# A nanobody against the acidic helices of DNA polymerase epsilon subunit 2

A lone arginine stands among the glutamates and aspartates of this helical site, which also offers a small nonpolar patch. The target is DNA polymerase epsilon subunit 2 from unclassified Caudoviricetes, and the binder is a nanobody (VHH). All structures and outcomes here are computed predictions, untested by experiment.

Target sequence: MAKQGGWTKGRRGEKQLNFKAKCDKCGREFYPREKELMLLKGCIIIRGFECRCGAQYVTVVTDNELRREMSQLQDLLEEFKKIQYSNRYEVKEQLKIHGFVPQDIQDRVNKKEHDYLDAITELRRDIAVHGKELKEKYKSYIQ

Starting nanobody: DVQLVESGGGLVQPGGSLRLSCAASESISSFSKMAWYRQGPGEQRELVAVIFNGGITTYADSVKGRFTISRDNAKNMVYLLMSNLRPEDTAVYYCNRRSSGPWGQGTQVTVSS

Predicted starting complex, target first:
Amino acid sequence: MAKQGGWTKGRRGEKQLNFKAKCDKCGREFYPREKELMLLKGCIIIRGFECRCGAQYVTVVTDNELRREMSQLQDLLEEFKKIQYSNRYEVKEQLKIHGFVPQDIQDRVNKKEHDYLDAITELRRDIAVHGKELKEKYKSYIQ
Amino acid sequence: DVQLVESGGGLVQPGGSLRLSCAASESISSFSKMAWYRQGPGEQRELVAVIFNGGITTYADSVKGRFTISRDNAKNMVYLLMSNLRPEDTAVYYCNRRSSGPWGQGTQVTVSS
Repeated sequence: MAKQGGWTKGRRGEKQLNFKAKCDKCGREFYPREKELMLLKGCIIIRGFECRCGAQYVTVVTDNELRREMSQLQDLLEEFKKIQYSNRYEVKEQLKIHGFVPQDIQDRVNKKEHDYLDAITELRRDIAVHGKELKEKYKSYIQ
Repeated sequence: DVQLVESGGGLVQPGGSLRLSCAASESISSFSKMAWYRQGPGEQRELVAVIFNGGITTYADSVKGRFTISRDNAKNMVYLLMSNLRPEDTAVYYCNRRSSGPWGQGTQVTVSS
């Protein structure tokens, strides 16, 4: 028996946005849901939301690399959480054993967390720049 | 804008080592990440290793423990040290900051007895 067509990613691509929008065409107020509006050649995805009147509002343009960068950011954030947990455990164990945390351990813990925060901060910056470049490049498709 | 030129590939026996180099036309210290990719015969290009700002690295499972990505900002170089090479590592290797291209010529690594 062939598996029924995937219900999955396209439907899961909608995201409730946490603001009330007012349509500049019909005046209707609504709580927008972000979805894929357009798929262009080269795997360019234009996302946004619609008013019931048919007016469309673009939120983001992504290509494969921008989506990969967003995924990498999620991975860094998740790994950072694991590092924080591991560091807290190590610090707690040192306190149990010695009544203090040796300075070399404290320095290593602090540096490791700083290095992850730096990577996260710079990747967020690069993602923002990349997204702006894509919006400019594909602005003729954006109304 | 940034030109990246790969080098250091060659023919090596299984278990051998190679160091690939990636020379940049601009300072790499401003990039959030640099990466190595590879494409084997008849295969799609795949991500091999990434180095982020702060020195954080990630690796594909197939190369973890055998490959090491590094960077030398003073020389504008990114490296891939490959150890304990296997025939399945045979591919053209590319460096890039983004997988969208444009891609250079790459450097061929062939692992064969």

Numbering runs sequentially along each chain rather than following an antibody scheme. Every substitution is in the binder and is made on the current lead, the best design so far.

## CDR2 and its neighboring loops

Trial 1 combines N53L and I56V in CDR2 with S99P in CDR3. N53 rests against target E122, I56 lies on D115 and Y116, and S99 hydrogen-bonds to E65 and the lone arginine, R68. The variant is a poorer predicted binder and is dropped. It has no reliable modelled position. Losing the serine's hydrogen bonds may contribute, but the substitutions cannot be separated.

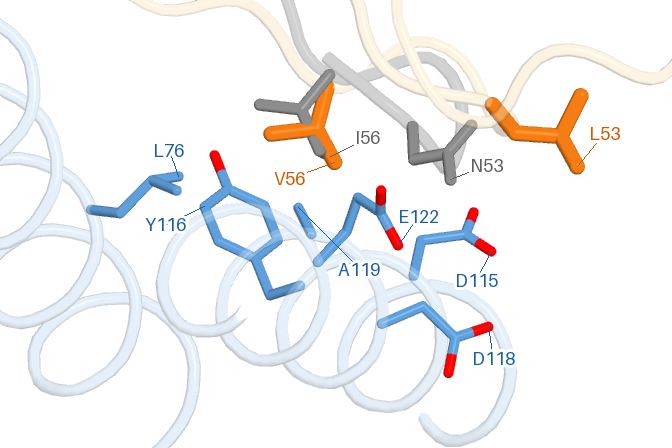
I56V and N53L near target D115, Y116 and E122, with old side chains gray, new ones orange and target residues blue. In every panel, a dashed line is a polar contact in that particular model; only those that persist from model to model count as bonds in the text.

Trial 2 pairs K33Y in CDR1 with F52L in CDR2. K33 forms salt bridges with target E65 and E69 and touches Q72, while F52 covers Q72 and L76. The pair is predicted to destabilize the complex greatly. No dependable arrangement emerges, plausibly because a complementary charge and a broad aromatic surface disappear together.

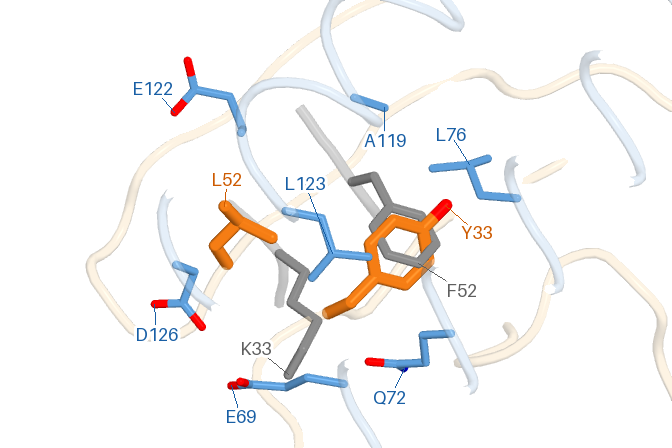
K33Y and F52L beside target E69, Q72 and L76.

Trial 3 makes N53I and S99D, replacing the asparagine on target E122 and the serine bonded to E65 and R68. This design is expected to be a stronger binder and becomes the current lead. I53 still meets E122, and D99 forms a salt bridge with R68, although it sits near the like charge of E65. Binder R98 loses its salt bridge to target E133. Pairing with the arginine may outweigh these costs, but neither substitution is tested alone.

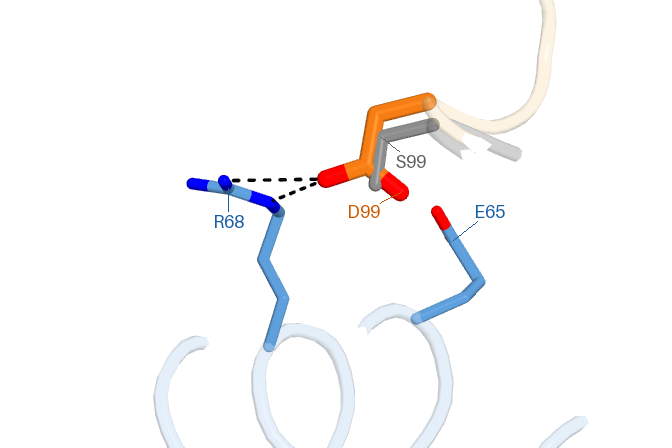
S99D with target E65 and R68.

Trial 4 introduces F52K, I53F and D99P. In the current lead, F52 contacts target Q72, L76 and A119, I53 touches E122, and D99 pairs with R68. The result is a much poorer predicted binder that cannot be placed with confidence. Possible causes include putting a charge on the nonpolar patch and removing the arginine's partner.

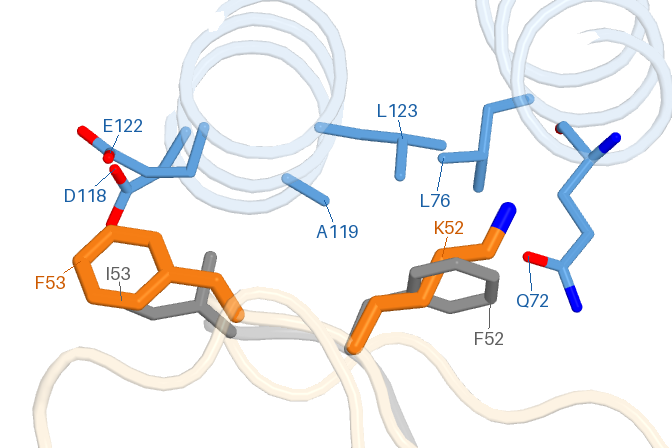
F52K and I53F, overlaid on the earlier design's pose, near target L76, A119 and E122.

Trial 5 alters the same positions and contacts through F52S, I53F and D99T. It is expected to be a far weaker binder, and its placement is uncertain. Serine probably cannot cover the surface that the ring does, and threonine offers target R68 no charge. The bulky F53, shared with trial 4, could also be responsible.

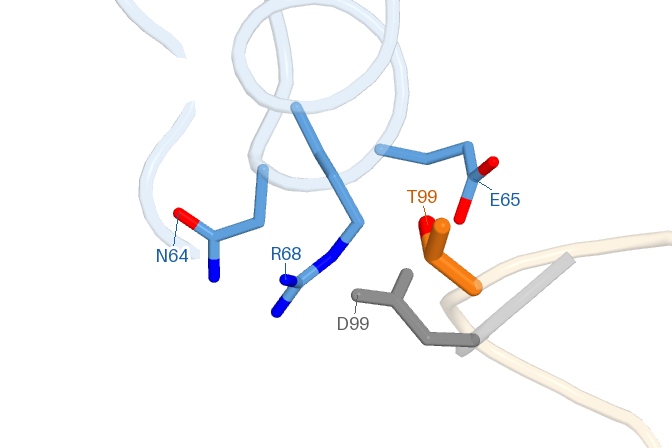
D99T on the earlier design's pose, with target N64, E65 and R68.

Trial 6 applies F52Y to the ring on target Q72, L76 and A119, and I53P to its neighbor on E122. Together they are predicted to destabilize the complex. The nanobody shifts, leaving Y52 on A119 and E122 and P53 without a lasting partner. Binder K33 gains a salt bridge to target D126, while binder S32 loses its hydrogen bond there. Either the added hydroxyl or proline's constrained backbone could drive the movement.

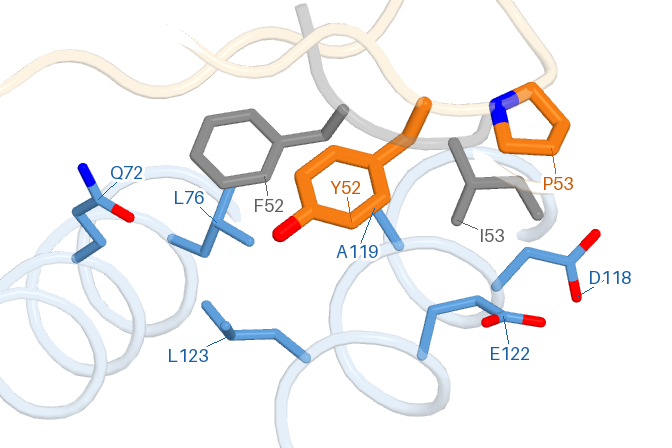
F52Y and I53P among target Q72, L76, A119 and E122.

## CDR1 and CDR3 along the acidic surface

Trial 7 combines S32L and I56V. S32, in CDR1, fits against target E122 and D126 and hydrogen-bonds to the latter, while I56 touches D115 and Y116. A much weaker binder is expected, and no convincing pose appears. Leucine cannot replace the hydroxyl's bond and may crowd the acids, while valine may reach Y116 less well.

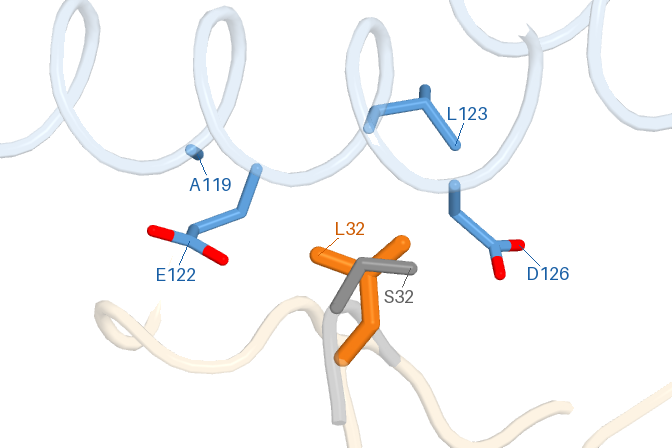
S32L next to target E122, L123 and D126.

Trial 8 changes that same serine alone, with S32P. The variant is a poorer predicted binder. P32 still touches target D126, but the hydrogen bond and the E122 contact are gone. This suggests that a small hydrogen-bond donor suits the position, though proline may also strain the loop.

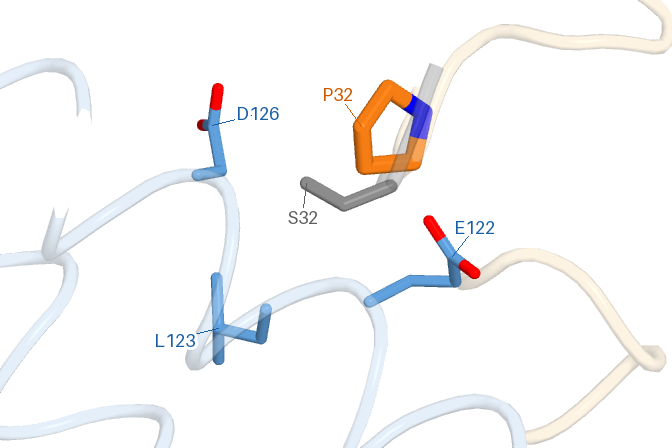
S32P with target E122, L123 and D126.

Trial 9 makes I53E, D99P and G101E. I53 lies on target E122, D99 pairs with R68, and G101 in CDR3 has no persistent contact. The set is predicted to destabilize the complex severely, and the new contacts cannot be read reliably. Added acids may be repelled by this surface, and proline cannot keep the salt bridge.

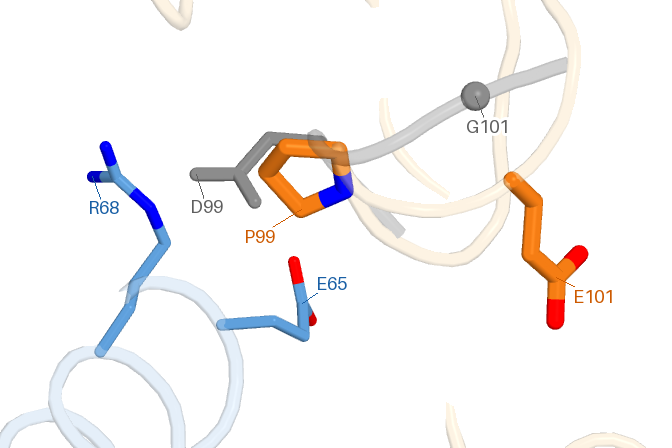
D99P and G101E laid onto the earlier design's pose, with target E65 and R68.

Trial 10 makes only S30K, at a CDR1 position with no steady hold on the target. It gives a better predicted binder and is carried forward. K30 finds no regular partner either, and binder S32 and K33 lose packing against target D126 and E69, respectively. The contacts do not explain the gain; longer-range attraction to the acidic surface is one possibility.

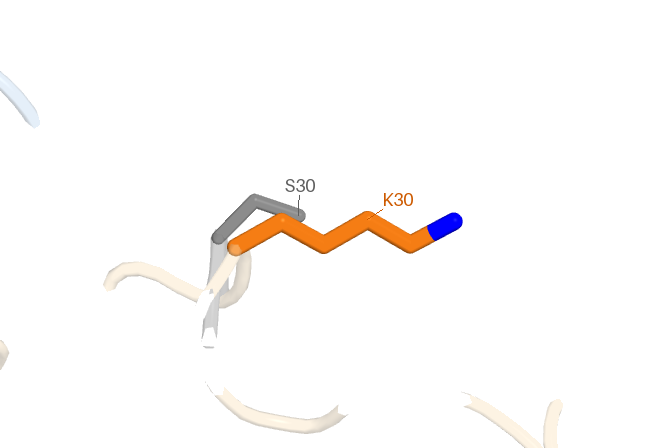
S30K, with no target residue close enough to be drawn.

Trial 11 pairs D99K with S100F in CDR3. D99 bridges to target R68, and S100 hydrogen-bonds to E65. Against the current lead, this is expected to be a far weaker binder, with no trustworthy placement. Lysine could be repelled by R68 despite the surrounding acids, and the phenylalanine may be hard to accommodate.

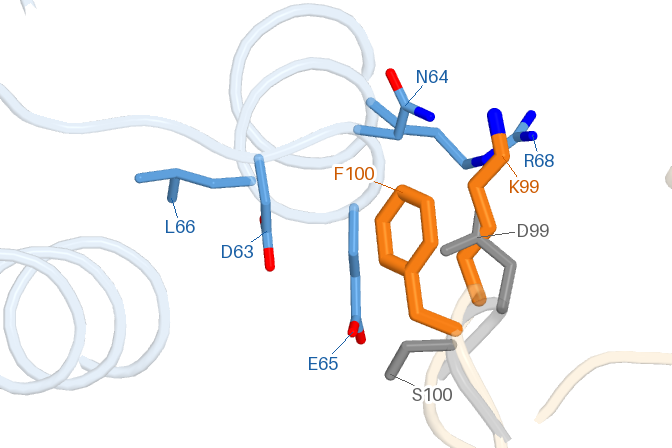
D99K and S100F on the earlier design's pose, near target D63, E65 and R68.

## Around target Y116 and E122

Trial 12 tests I56T alone, where the isoleucine leans on target Y116. The substitution is predicted to destabilize the complex greatly, and leaves the pose unresolved. Threonine is branched like isoleucine but smaller and polar, so nonpolar contact with the tyrosine probably matters.

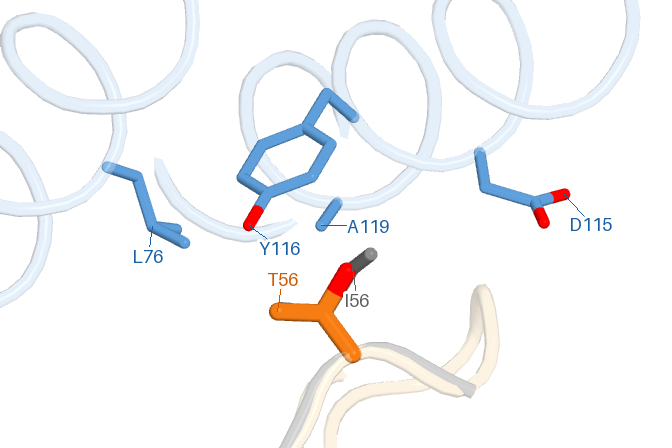
I56T overlaid on the earlier design's pose, with target L76, D115, Y116 and A119.

Trial 13 combines K33R, I53T and I56T. At this stage K33 packs against target Q72, I53 against D118, A119 and E122, and I56 against Y116. The design is a poorer predicted binder than the current lead.

R33 nevertheless forms salt bridges with target E69 and D126, and T53 hydrogen-bonds to E122. T56 bonds to the backbone of D115 while touching Y116 and A119, and binder F52 trades Q72 for E122. The loss is smaller than with I56T alone, so the other substitutions may partly compensate. New polar bonds do not necessarily repay the cost of stripping water from the groups involved.

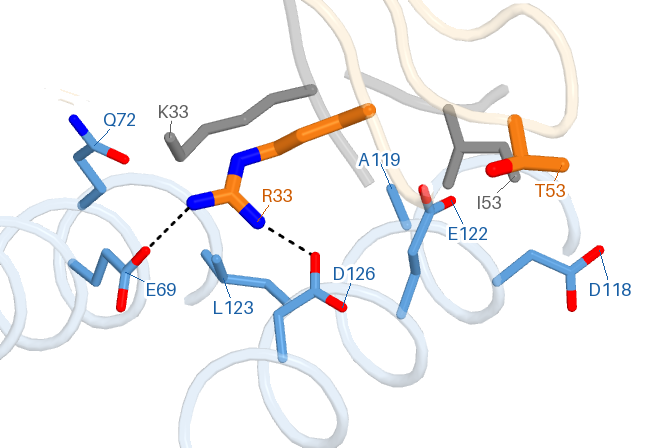
K33R and I53T with target E69, Q72, E122 and D126.

## CDR3 and the loops facing E122

Trial 14 introduces S32N, I56L and D99L, changing the serine bonded to target D126, the isoleucine on Y116 and the aspartate paired with R68. A much poorer predicted binder results, without a well-defined pose. The missing salt bridge is a plausible cause, as are the altered shapes at 32 and 56.

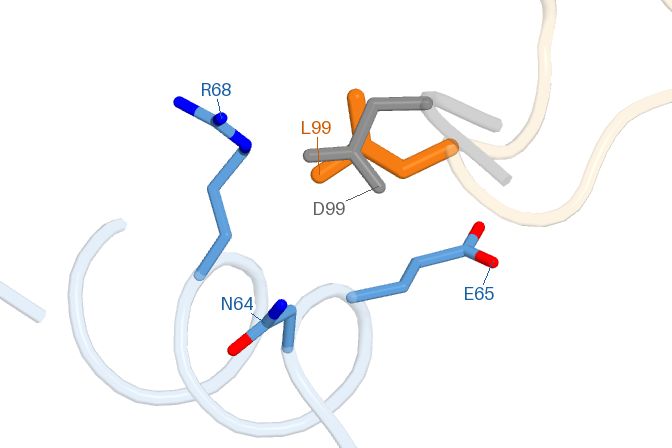
D99L placed on the earlier design's pose, beside target N64, E65 and R68.

Trial 15 makes I53N and S100T. I53 spans target D118, A119 and E122, and S100 hydrogen-bonds to E65. The variant is expected to bind about equally well, so the current lead stays. N53 touches only E122, and T100 just grazes D63 and E65. Elsewhere, binder S32 and K33 recover their lost packing and R98 gains a salt bridge to target E69, which may balance the losses.

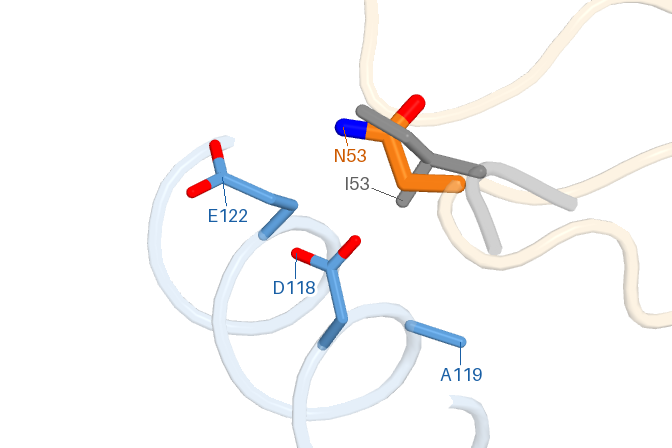
I53N near target D118, A119 and E122.

Trial 16 combines I53V, S100A and G101P. Again I53 starts on target D118, A119 and E122 and S100 on E65, while G101 has no regular partner. The combination is predicted to stabilize the complex and becomes the current lead.

V53 touches target D118 and E122, whereas A100 and P101 make no lasting contact. Binder S32 and K33 regain packing on D126 and E69, framework L47 reaches R68, and D99 stops packing against E65. Proline might favor a useful CDR3 shape, or valine might let the loops settle, but no single substitution can be credited.

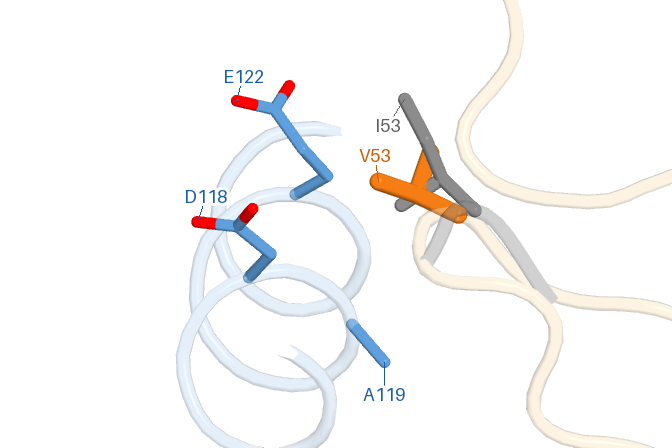
I53V with target D118, A119 and E122.

## The whole interface

The best design comes from trial 16 and carries S30K, N53V, S99D, S100A and G101P. It is a far better predicted binder than the start, although its modelled interface is only moderately certain.

Final nanobody: DVQLVESGGGLVQPGGSLRLSCAASESISKFSKMAWYRQGPGEQRELVAVIFVGGITTYADSVKGRFTISRDNAKNMVYLLMSNLRPEDTAVYYCNRRDAPPWGQGTQVTVSS

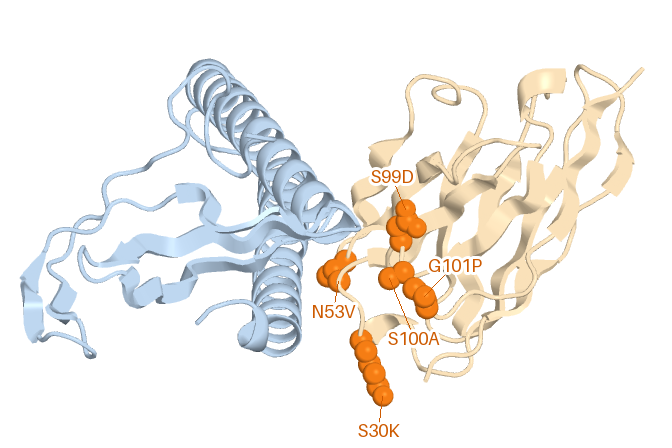
The final complex, with the target pale blue, the binder pale orange and side chains that differ from the start as orange spheres.

The predictions favor a binder whose charges match the target locally. Binder K33 pairs with target E65 and E69, R97 with D126, and R98 with E133, while an aspartate at binder position 99 meets the lone R68. Lysine at 30 is favored even without direct contact.

They also favor a small hydrogen-bonding serine at 32 for target D126 and a nonpolar isoleucine at 56 for Y116, each supported by a single substitution. Phenylalanine at 52 appears to suit target Q72 and L76, though its evidence, like that for K33 and D99, comes from combined changes. Binder position 53 accommodates valine, isoleucine or asparagine, and alanine and proline fit at 100 and 101.

The predictions argue against proline at 32 and threonine at 56. They also disfavor combinations that replace F52, remove the aspartate facing R68, or add acids at 53 and 101.